# Substitutions in a minibinder against a DUF2541 family protein

The target is a DUF2541 family protein from Xanthomonadales.

Target sequence: MNLKLSSLLATAVFAGALMVPSTSHADAERLLGSTRLAKVENDTDVIRFGKCRRGINAVQLRIERGQVEVEKLWVRYARGGVEYLPVADHIREGSHSRWIDLRGGERCVKAIGIIGDTELSLDQARVEVWGR

Starting binder: PSAAAIAEAMARFDRVFRRYDRLNGGADDDDDYDDDDDDAYTGGGSPEARELIRQMNRAIFEIIRLLDQ

The two are predicted to dock like this:
């Protein structure tokens, strides 16, 4: 008469659902690519992928060497389309930008452009682009 | 008005990007969506590549300008 005990156990787990926001796992971070930034002019460096990168919800710049004042990013998706991302950040060696959300959703990232100024960098800046 | 101008600037960006990608030995633009591990291509050293980057920049700045209206 009480074979509904399974519902009680499930209810307890369901009641624990109030913890869902605090128990979520962050998306895995992965390196999308890296490049050395041009020191002299243009202020734009492009990282292209031979095969596009899927499943990217946000990007972050990490500076391994040098430094950069990032003004803007753009993301080009496979099969066309570009998204402009406003970024105004000065990133020093060993530091990183915040995570910048992409609006491309399930679209595959084919290239990323970094519009920035490395005039203050003594060494040629090297940037990594990370995705999650 | 602005939507048509944005679409035109985006189309110009796309045409220039495809040319830039081919110049630098790019793979098919609309090919697989598989991850390449550490392989990412950086270009822009040749005069031709830099000119294409300038053209892409102009298209991006036009898009930004139109979006700010």
């Amino acid at each position: 008469m009480n074979l509904k005990l399974s519902s009680l156990l499930a209810t307890a787990v369901f009641a624990g659902a109030l913890m869902v926001p605090s128990t979520s796992h962050a998306d895995a971070e992965r390196l999308l690519g890296s490049t050395r930034l041009a020191k002299v002019e243009n202020d734009t460096d492009v990282i292209r992928f031979g095969k596009c990168r899927r499943g990217i919800n946000a990007v972050q710049l990490r500076i391994e060497r040098g430094q950069v004042e990032v003004e803007k990013l753009w993301v080009r998706y496979a099969r066309g389309g570009v998204e402009y991302l406003p970024v105004a950040d000065h990133i020093r060696e060993g530091s990183h930008s915040r995570w910048i959300d992409l609006r491309g959703g399930e679209r595959c990232v084919k290239a990323i452009g970094i519009i920035g100024d490395t005039e203050l960098s003594l060494d040629q800046a090297r940037v990594e682009v990370w995705g999650r | 008005p602005s939507a048509a101008a944005i679409a035109e600037a985006m189309a110009r960006f796309d045409r220039v990007f495809r040319r830039y990608d081919r110049l630098n030995g790019g793979a098919d633009d609309d090919d697989d969506y598989d991850d390449d591990d550490d392989d990412a291509y950086t270009g822009g050293g040749s005069p031709e590549a830099r000119e294409l980057i300038r053209q892409m920049n102009r298209a991006i700045f036009e898009i930004i300008r139109l979006l700010d209206q």

All structures and binding outcomes here are computed predictions, not measurements.

## 1. F17L, D36L

Binder Phe17, in helix 1, rests against target Arg76, Lys110 and Ala111, while loop residue Asp36 grazes target Lys51. If F17L and D36L are introduced, the predicted verdict is severe impairment. No reliable complex emerges, possibly because leucine cannot replace the ring's broad face.

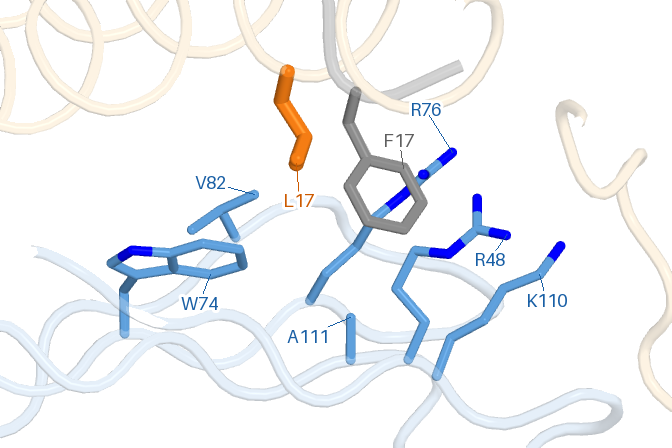
F17L near target Arg76, Lys110 and Ala111, with the old side chain gray, the new one orange and target residues blue. Here and below, any dashes link polar atoms that lie close in one sampled model; some don't hold up in repeat predictions, and the text doesn't count them.

## 2. F17W, I53V

This candidate enlarges binder Phe17 and shortens Ile53, which meets target Thr44 from helix 2. The model's output is impaired binding. Val53 keeps that contact, while Trp17 trades target Ala111 for Arg48, suggesting that the larger ring fits differently.

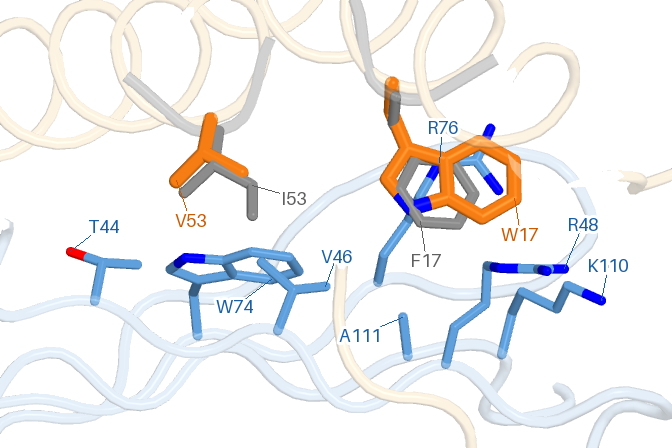
F17W and I53V with target Thr44, Arg48, Arg76 and Ala111.

## 3. F13L, F17I, R18E, I53L

Binder Phe13 lies against target Trp74, Arg76 and Val82, and binder Arg18 sits near the like-charged Arg76. With these two replaced alongside Phe17 and Ile53, we'd expect binding far weaker than the parent sequence's. The binder cannot be placed reliably; losing both rings probably outweighs any relief of repulsion.

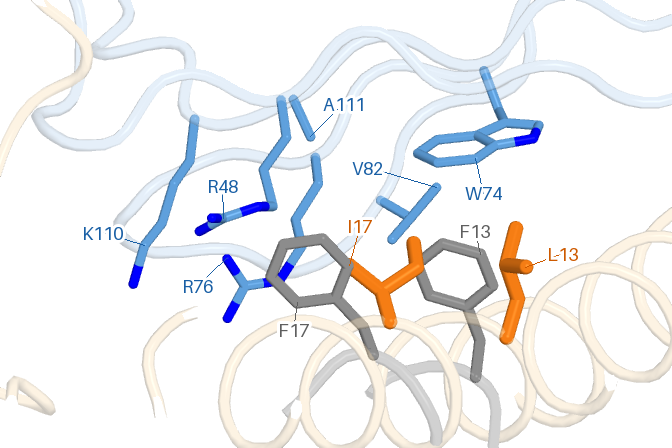
F17I and F13L with target Trp74, Arg76 and Val82.

## 4. D14N, F17L, D38K, I64Y

Besides Phe17, this candidate alters binder Asp14, salt-bridged to target Arg76; Asp38, which brushes target Leu31; and Ile64, against target Lys72 and Tyr84. The target is predicted to find it a much looser partner. No dependable binding mode appears, perhaps because Arg76 loses both a ring and a countercharge.

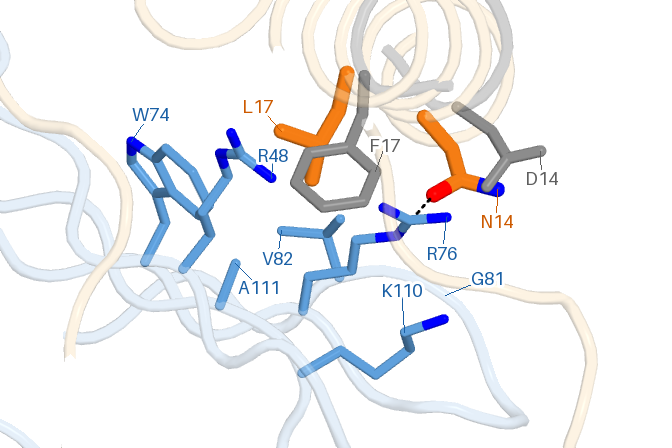
F17L and D14N around target Arg76.

## 5. G43D, G44S, N57T, L67E

Binder Gly43 skims target Val46, and binder Asn57 hydrogen-bonds to target Thr44; Gly44 and Leu67 have no stable partners. In this candidate, the modelled interaction is strengthened, and it becomes the parent sequence.

Glu67 now lies against target Tyr84 and hydrogen-bonds to it, Thr57 keeps the Thr44 bond, and the loop substitutions add no contacts. Binder Met56 gains target Trp74, binder Ile63 gains Tyr84, and binder Phe61 shifts from target Lys72 to Glu71. Helix 2 may be better seated, with a carboxylate suiting the tyrosine hydroxyl, but no substitution is tested alone.

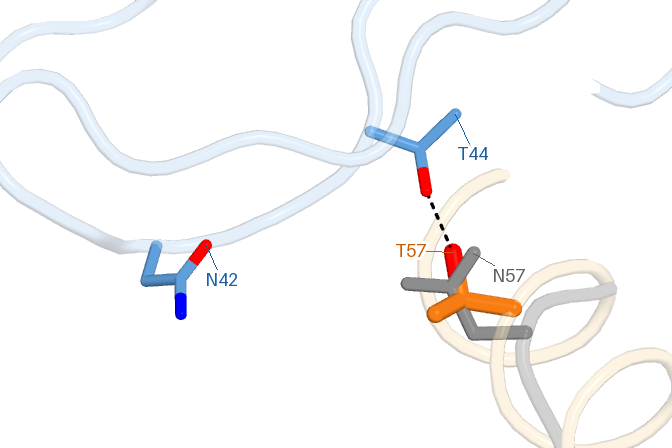
N57T with target Asn42 and Thr44.

## 6. A40Y, I53M

Binder Ala40 touches target Phe49, and binder Ile53 touches target Thr44 and Val46. Following these substitutions, predicted affinity is roughly maintained, and the parent sequence stays. Tyr40 adds target Gly33, Ser34 and Ile47, hydrogen-bonding to Ser34, while Met53 loses Thr44. Gain and loss may cancel.

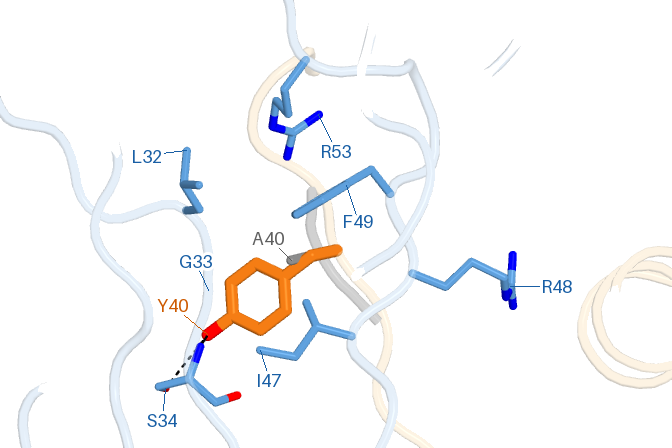
A40Y with target Gly33, Ser34, Ile47 and Phe49.

## 7. F13L, D35S, D37E, Y41A

Binder Tyr41 leans on target Arg48 and pairs with its backbone. Binder Asp35 grazes target Cys52 and Arg53, while Asp37 has no steady partner. If these are replaced along with Phe13, the computed verdict is severe impairment. Leu13 loses target Trp74 and scarcely reaches Arg76 or Val82, and Ser35, Glu37 and Ala41 make no lasting contact. The missing rings are the likely cause.

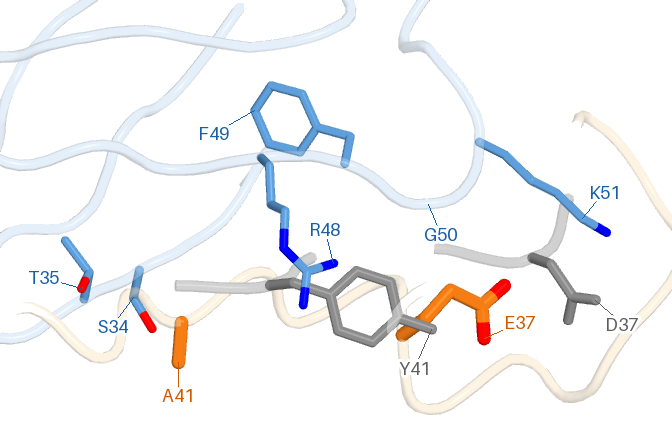
Y41A and D37E with target Arg48, Gly50 and Lys51.

## 8. D28P, S44Y

Neither Asp28 nor Ser44 in the binder's loop consistently touches the target. The model's output for replacing them is essentially unaltered binding, and neither change is kept. Tyr44 reaches target Ala38 and hydrogen-bonds to target Asp45 and the Thr44 backbone. Binder Asp39 gains bonds to target Gly50 and Lys51, but binder Asp38 loses its backbone bond to target Arg53, perhaps offsetting the gains.

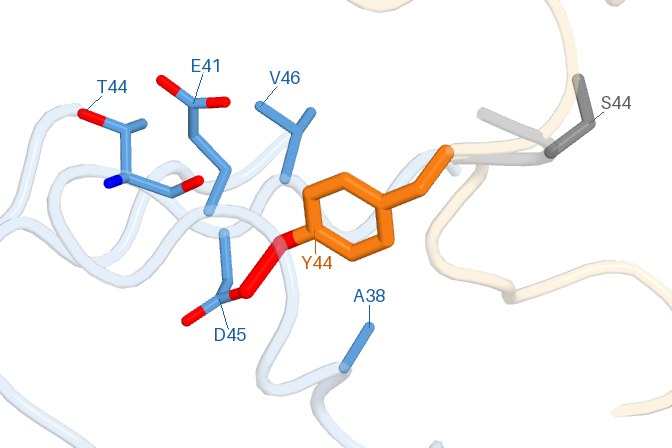
S44Y near target Ala38, Thr44 and Asp45, with the old binder laid onto the new pose.

## 9. F17L, D29L, D32Y, M56I

Binder Asp29 salt-bridges target Arg76 and bonds to the backbone of target Arg79. Binder Asp32 brushes target Arg54 and Cys108, and binder Met56 meets target Trp74. With these and Phe17 replaced, we'd expect much weaker binding. No convincing complex forms, as in the earlier F17L candidates, which casts suspicion on that substitution.

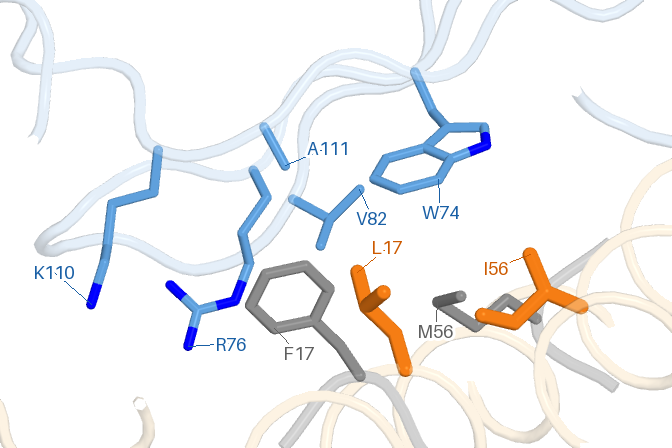
F17L and M56I with target Trp74, Arg76 and Lys110.

## 10. F17Q, D29N

Binder Phe17 and Asp29 both engage target Arg76. If both become amides, the target is expected to find the binder a far looser partner. Its placement is uncertain, plausibly because neutral amides supply neither an aromatic face nor a negative charge.

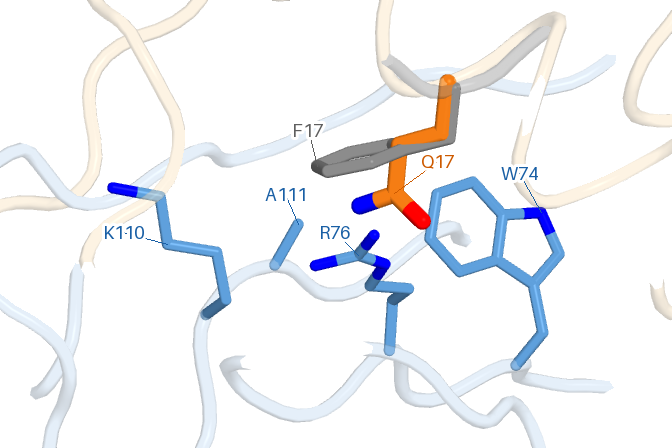
F17Q near target Arg76, Lys110 and Ala111, with the candidate laid onto the parent sequence's pose.

## 11. F13Y, A27P, D38A, R54K

Binder Phe13 covers target Trp74, Arg76 and Val82. Binder Ala27 skims target Lys110, Asp38 salt-bridges target Arg53, and binder Arg54 has no stable partner. In this candidate, the predicted interaction is about preserved, and the parent sequence stays. Tyr13 retains the phenylalanine's contacts, suggesting that either ring serves. Pro27 meets target Gly50, Ala38 gives up the salt bridge, and Lys54 remains unengaged.

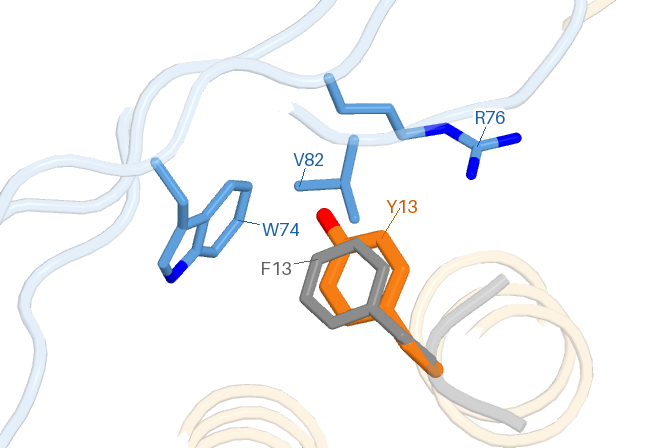
F13Y with target Trp74, Arg76 and Val82.

## 12. F13Q, I60L

Binder Phe13 and Ile60 both contact target Trp74. Following these substitutions, computed affinity decreases sharply. Leu60 still reaches Trp74, but Gln13 keeps only target Val82, and binder Ile63 leaves target Tyr84. Lost aromatic packing is the likeliest explanation.

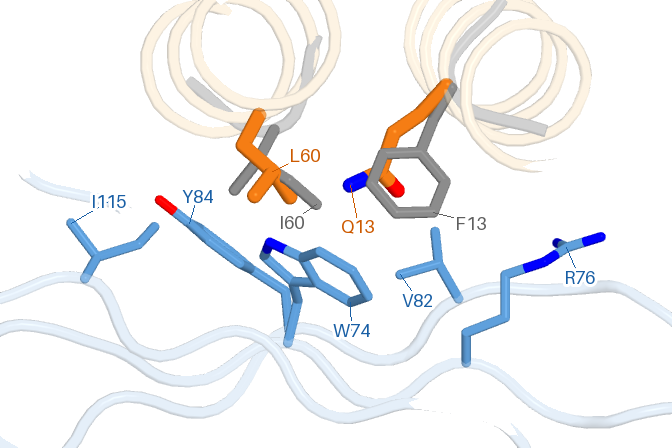
I60L and F13Q with target Trp74, Arg76 and Val82.

## 13. N24Y, I64L

The backbone of binder Asn24 hydrogen-bonds to target Arg48, and binder Ile64 rests on target Lys72 and Tyr84. If N24Y and I64L are introduced, the predicted verdict is severe impairment. Both new residues keep those contacts. Binder Phe61 loses target Glu71, but that also happens in neutral candidates, so the contacts leave this result unexplained.

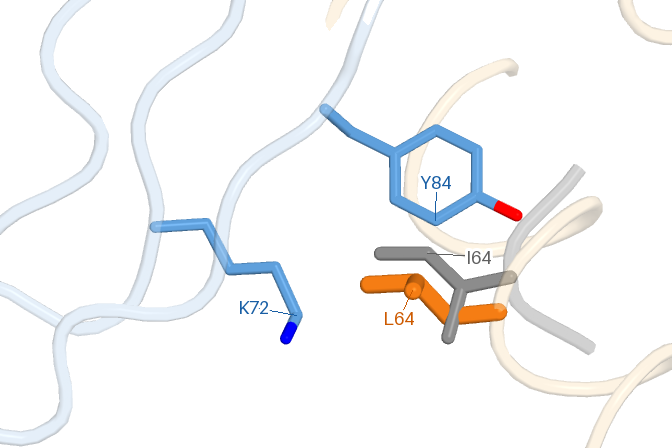
I64L with target Lys72 and Tyr84.

## 14. F13M, D29E, Y41F, M56L

Binder Phe13 and Met56 share target Trp74, while binder Asp29 and Tyr41 hold target Arg76 and Arg48, respectively. The model's output for this candidate is greatly impaired binding. Met13 keeps only target Val82, Glu29 and Leu56 disengage, and binder Phe41 and Asn24 lose their backbone bonds to Arg48. Individually modest changes seem to loosen several regions at once.

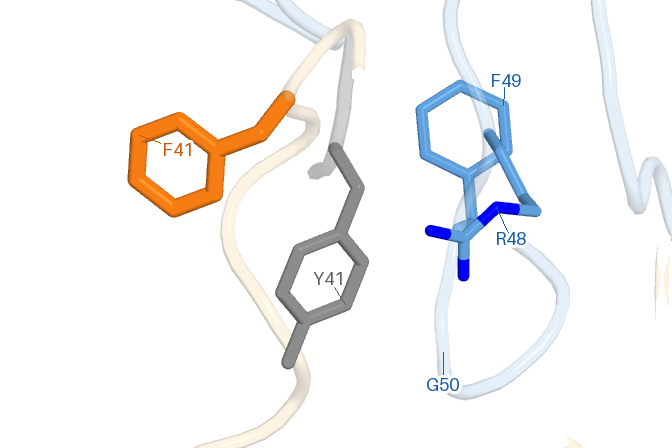
Y41F with target Arg48, Phe49 and Gly50.

## 15. F13P, D28M, I60V, I64V

Binder Phe13 and Ile60 touch target Trp74, binder Ile64 touches target Lys72 and Tyr84, and Asp28 lacks a steady partner. For this candidate, we'd expect binding far weaker than the parent sequence's. No reliable arrangement is found. Proline removes the aromatic ring and may distort helix 1, while the valines offer less packing surface.

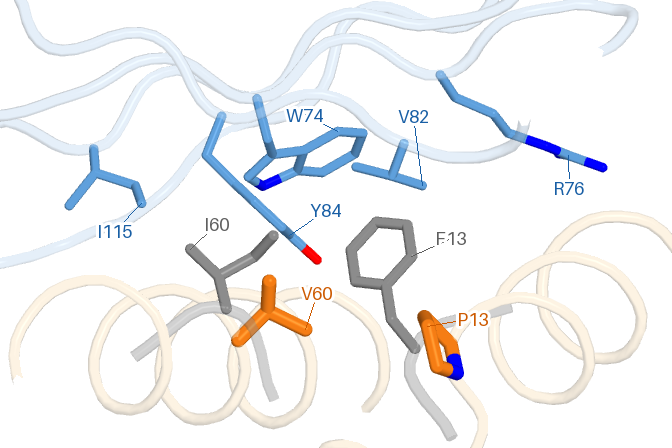
I60V and F13P with target Trp74, Val82 and Tyr84.

## 16. D39G, F61Y

Binder Asp39 lightly touches target Arg48, Phe49, Gly50 and Arg53, and binder Phe61 sits against target Glu71 and Ile115. If D39G and F61Y are engineered in, the target is predicted to find the binder a tighter partner, and both are kept.

Gly39 pairs backbone to backbone with target Gly50, perhaps helped by glycine's flexibility. Tyr61, which adds a hydroxyl, hydrogen-bonds to Glu71 and lies against target Lys72 and Ile115. Either substitution could carry the gain, which comes despite binder Tyr41 and Thr42 losing their packing with target Arg48 and Thr35.

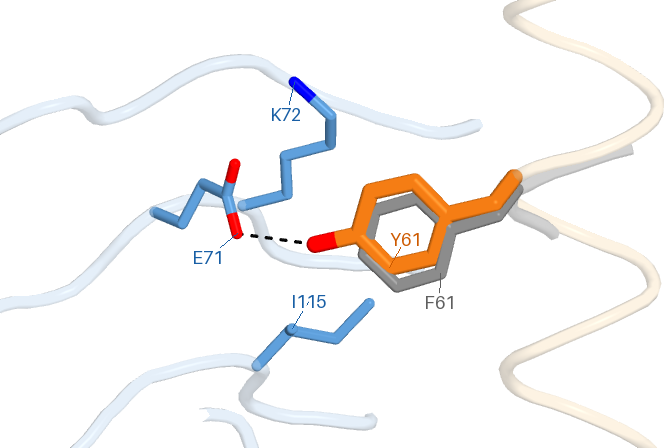
F61Y with target Glu71, Lys72 and Ile115.

## What the predictions favor

Candidate 16 is the best overall and is predicted to bind far better than the start. It carries D39G, G43D, G44S, N57T, F61Y and L67E.

Final binder: PSAAAIAEAMARFDRVFRRYDRLNGGADDDDDYDDDDDGAYTDSGSPEARELIRQMTRAIYEIIRLEDQ

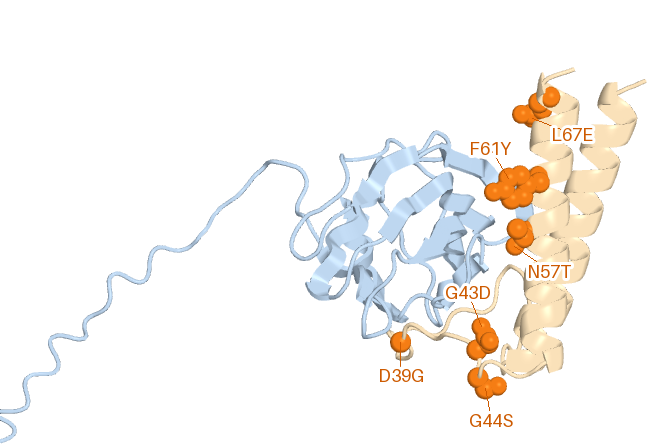
The final complex, with the target pale blue, the binder pale orange and side chains that differ from the start as orange spheres.

In helix 1, the predictions favor aromatic rings over target Trp74 and Arg76: phenylalanine or tyrosine at binder position 13, and phenylalanine at 17. Acidic neighbors complement the target's arginines, with binder Asp14 and Asp29 pairing with Arg76, and Asp21 with Arg48.

In the loop, the favored design uses the backbones of Gly39 and Tyr41 to bond to target Gly50 and Arg48. Its helix 2 combines hydrophobic Ile53, Met56, Ile60, Ile63 and Ile64 with hydrogen bonds from Thr57, Tyr61 and Glu67 to target Thr44, Glu71 and Tyr84, respectively.

The predictions argue against non-aromatic residues at binder positions 13 and 17 and, less clearly, against replacing Asp29, Tyr41 or Ile64, though all these changes come bundled with others. Extra contacts alone, as with tyrosine at 40 or 44, do not guarantee a predicted gain.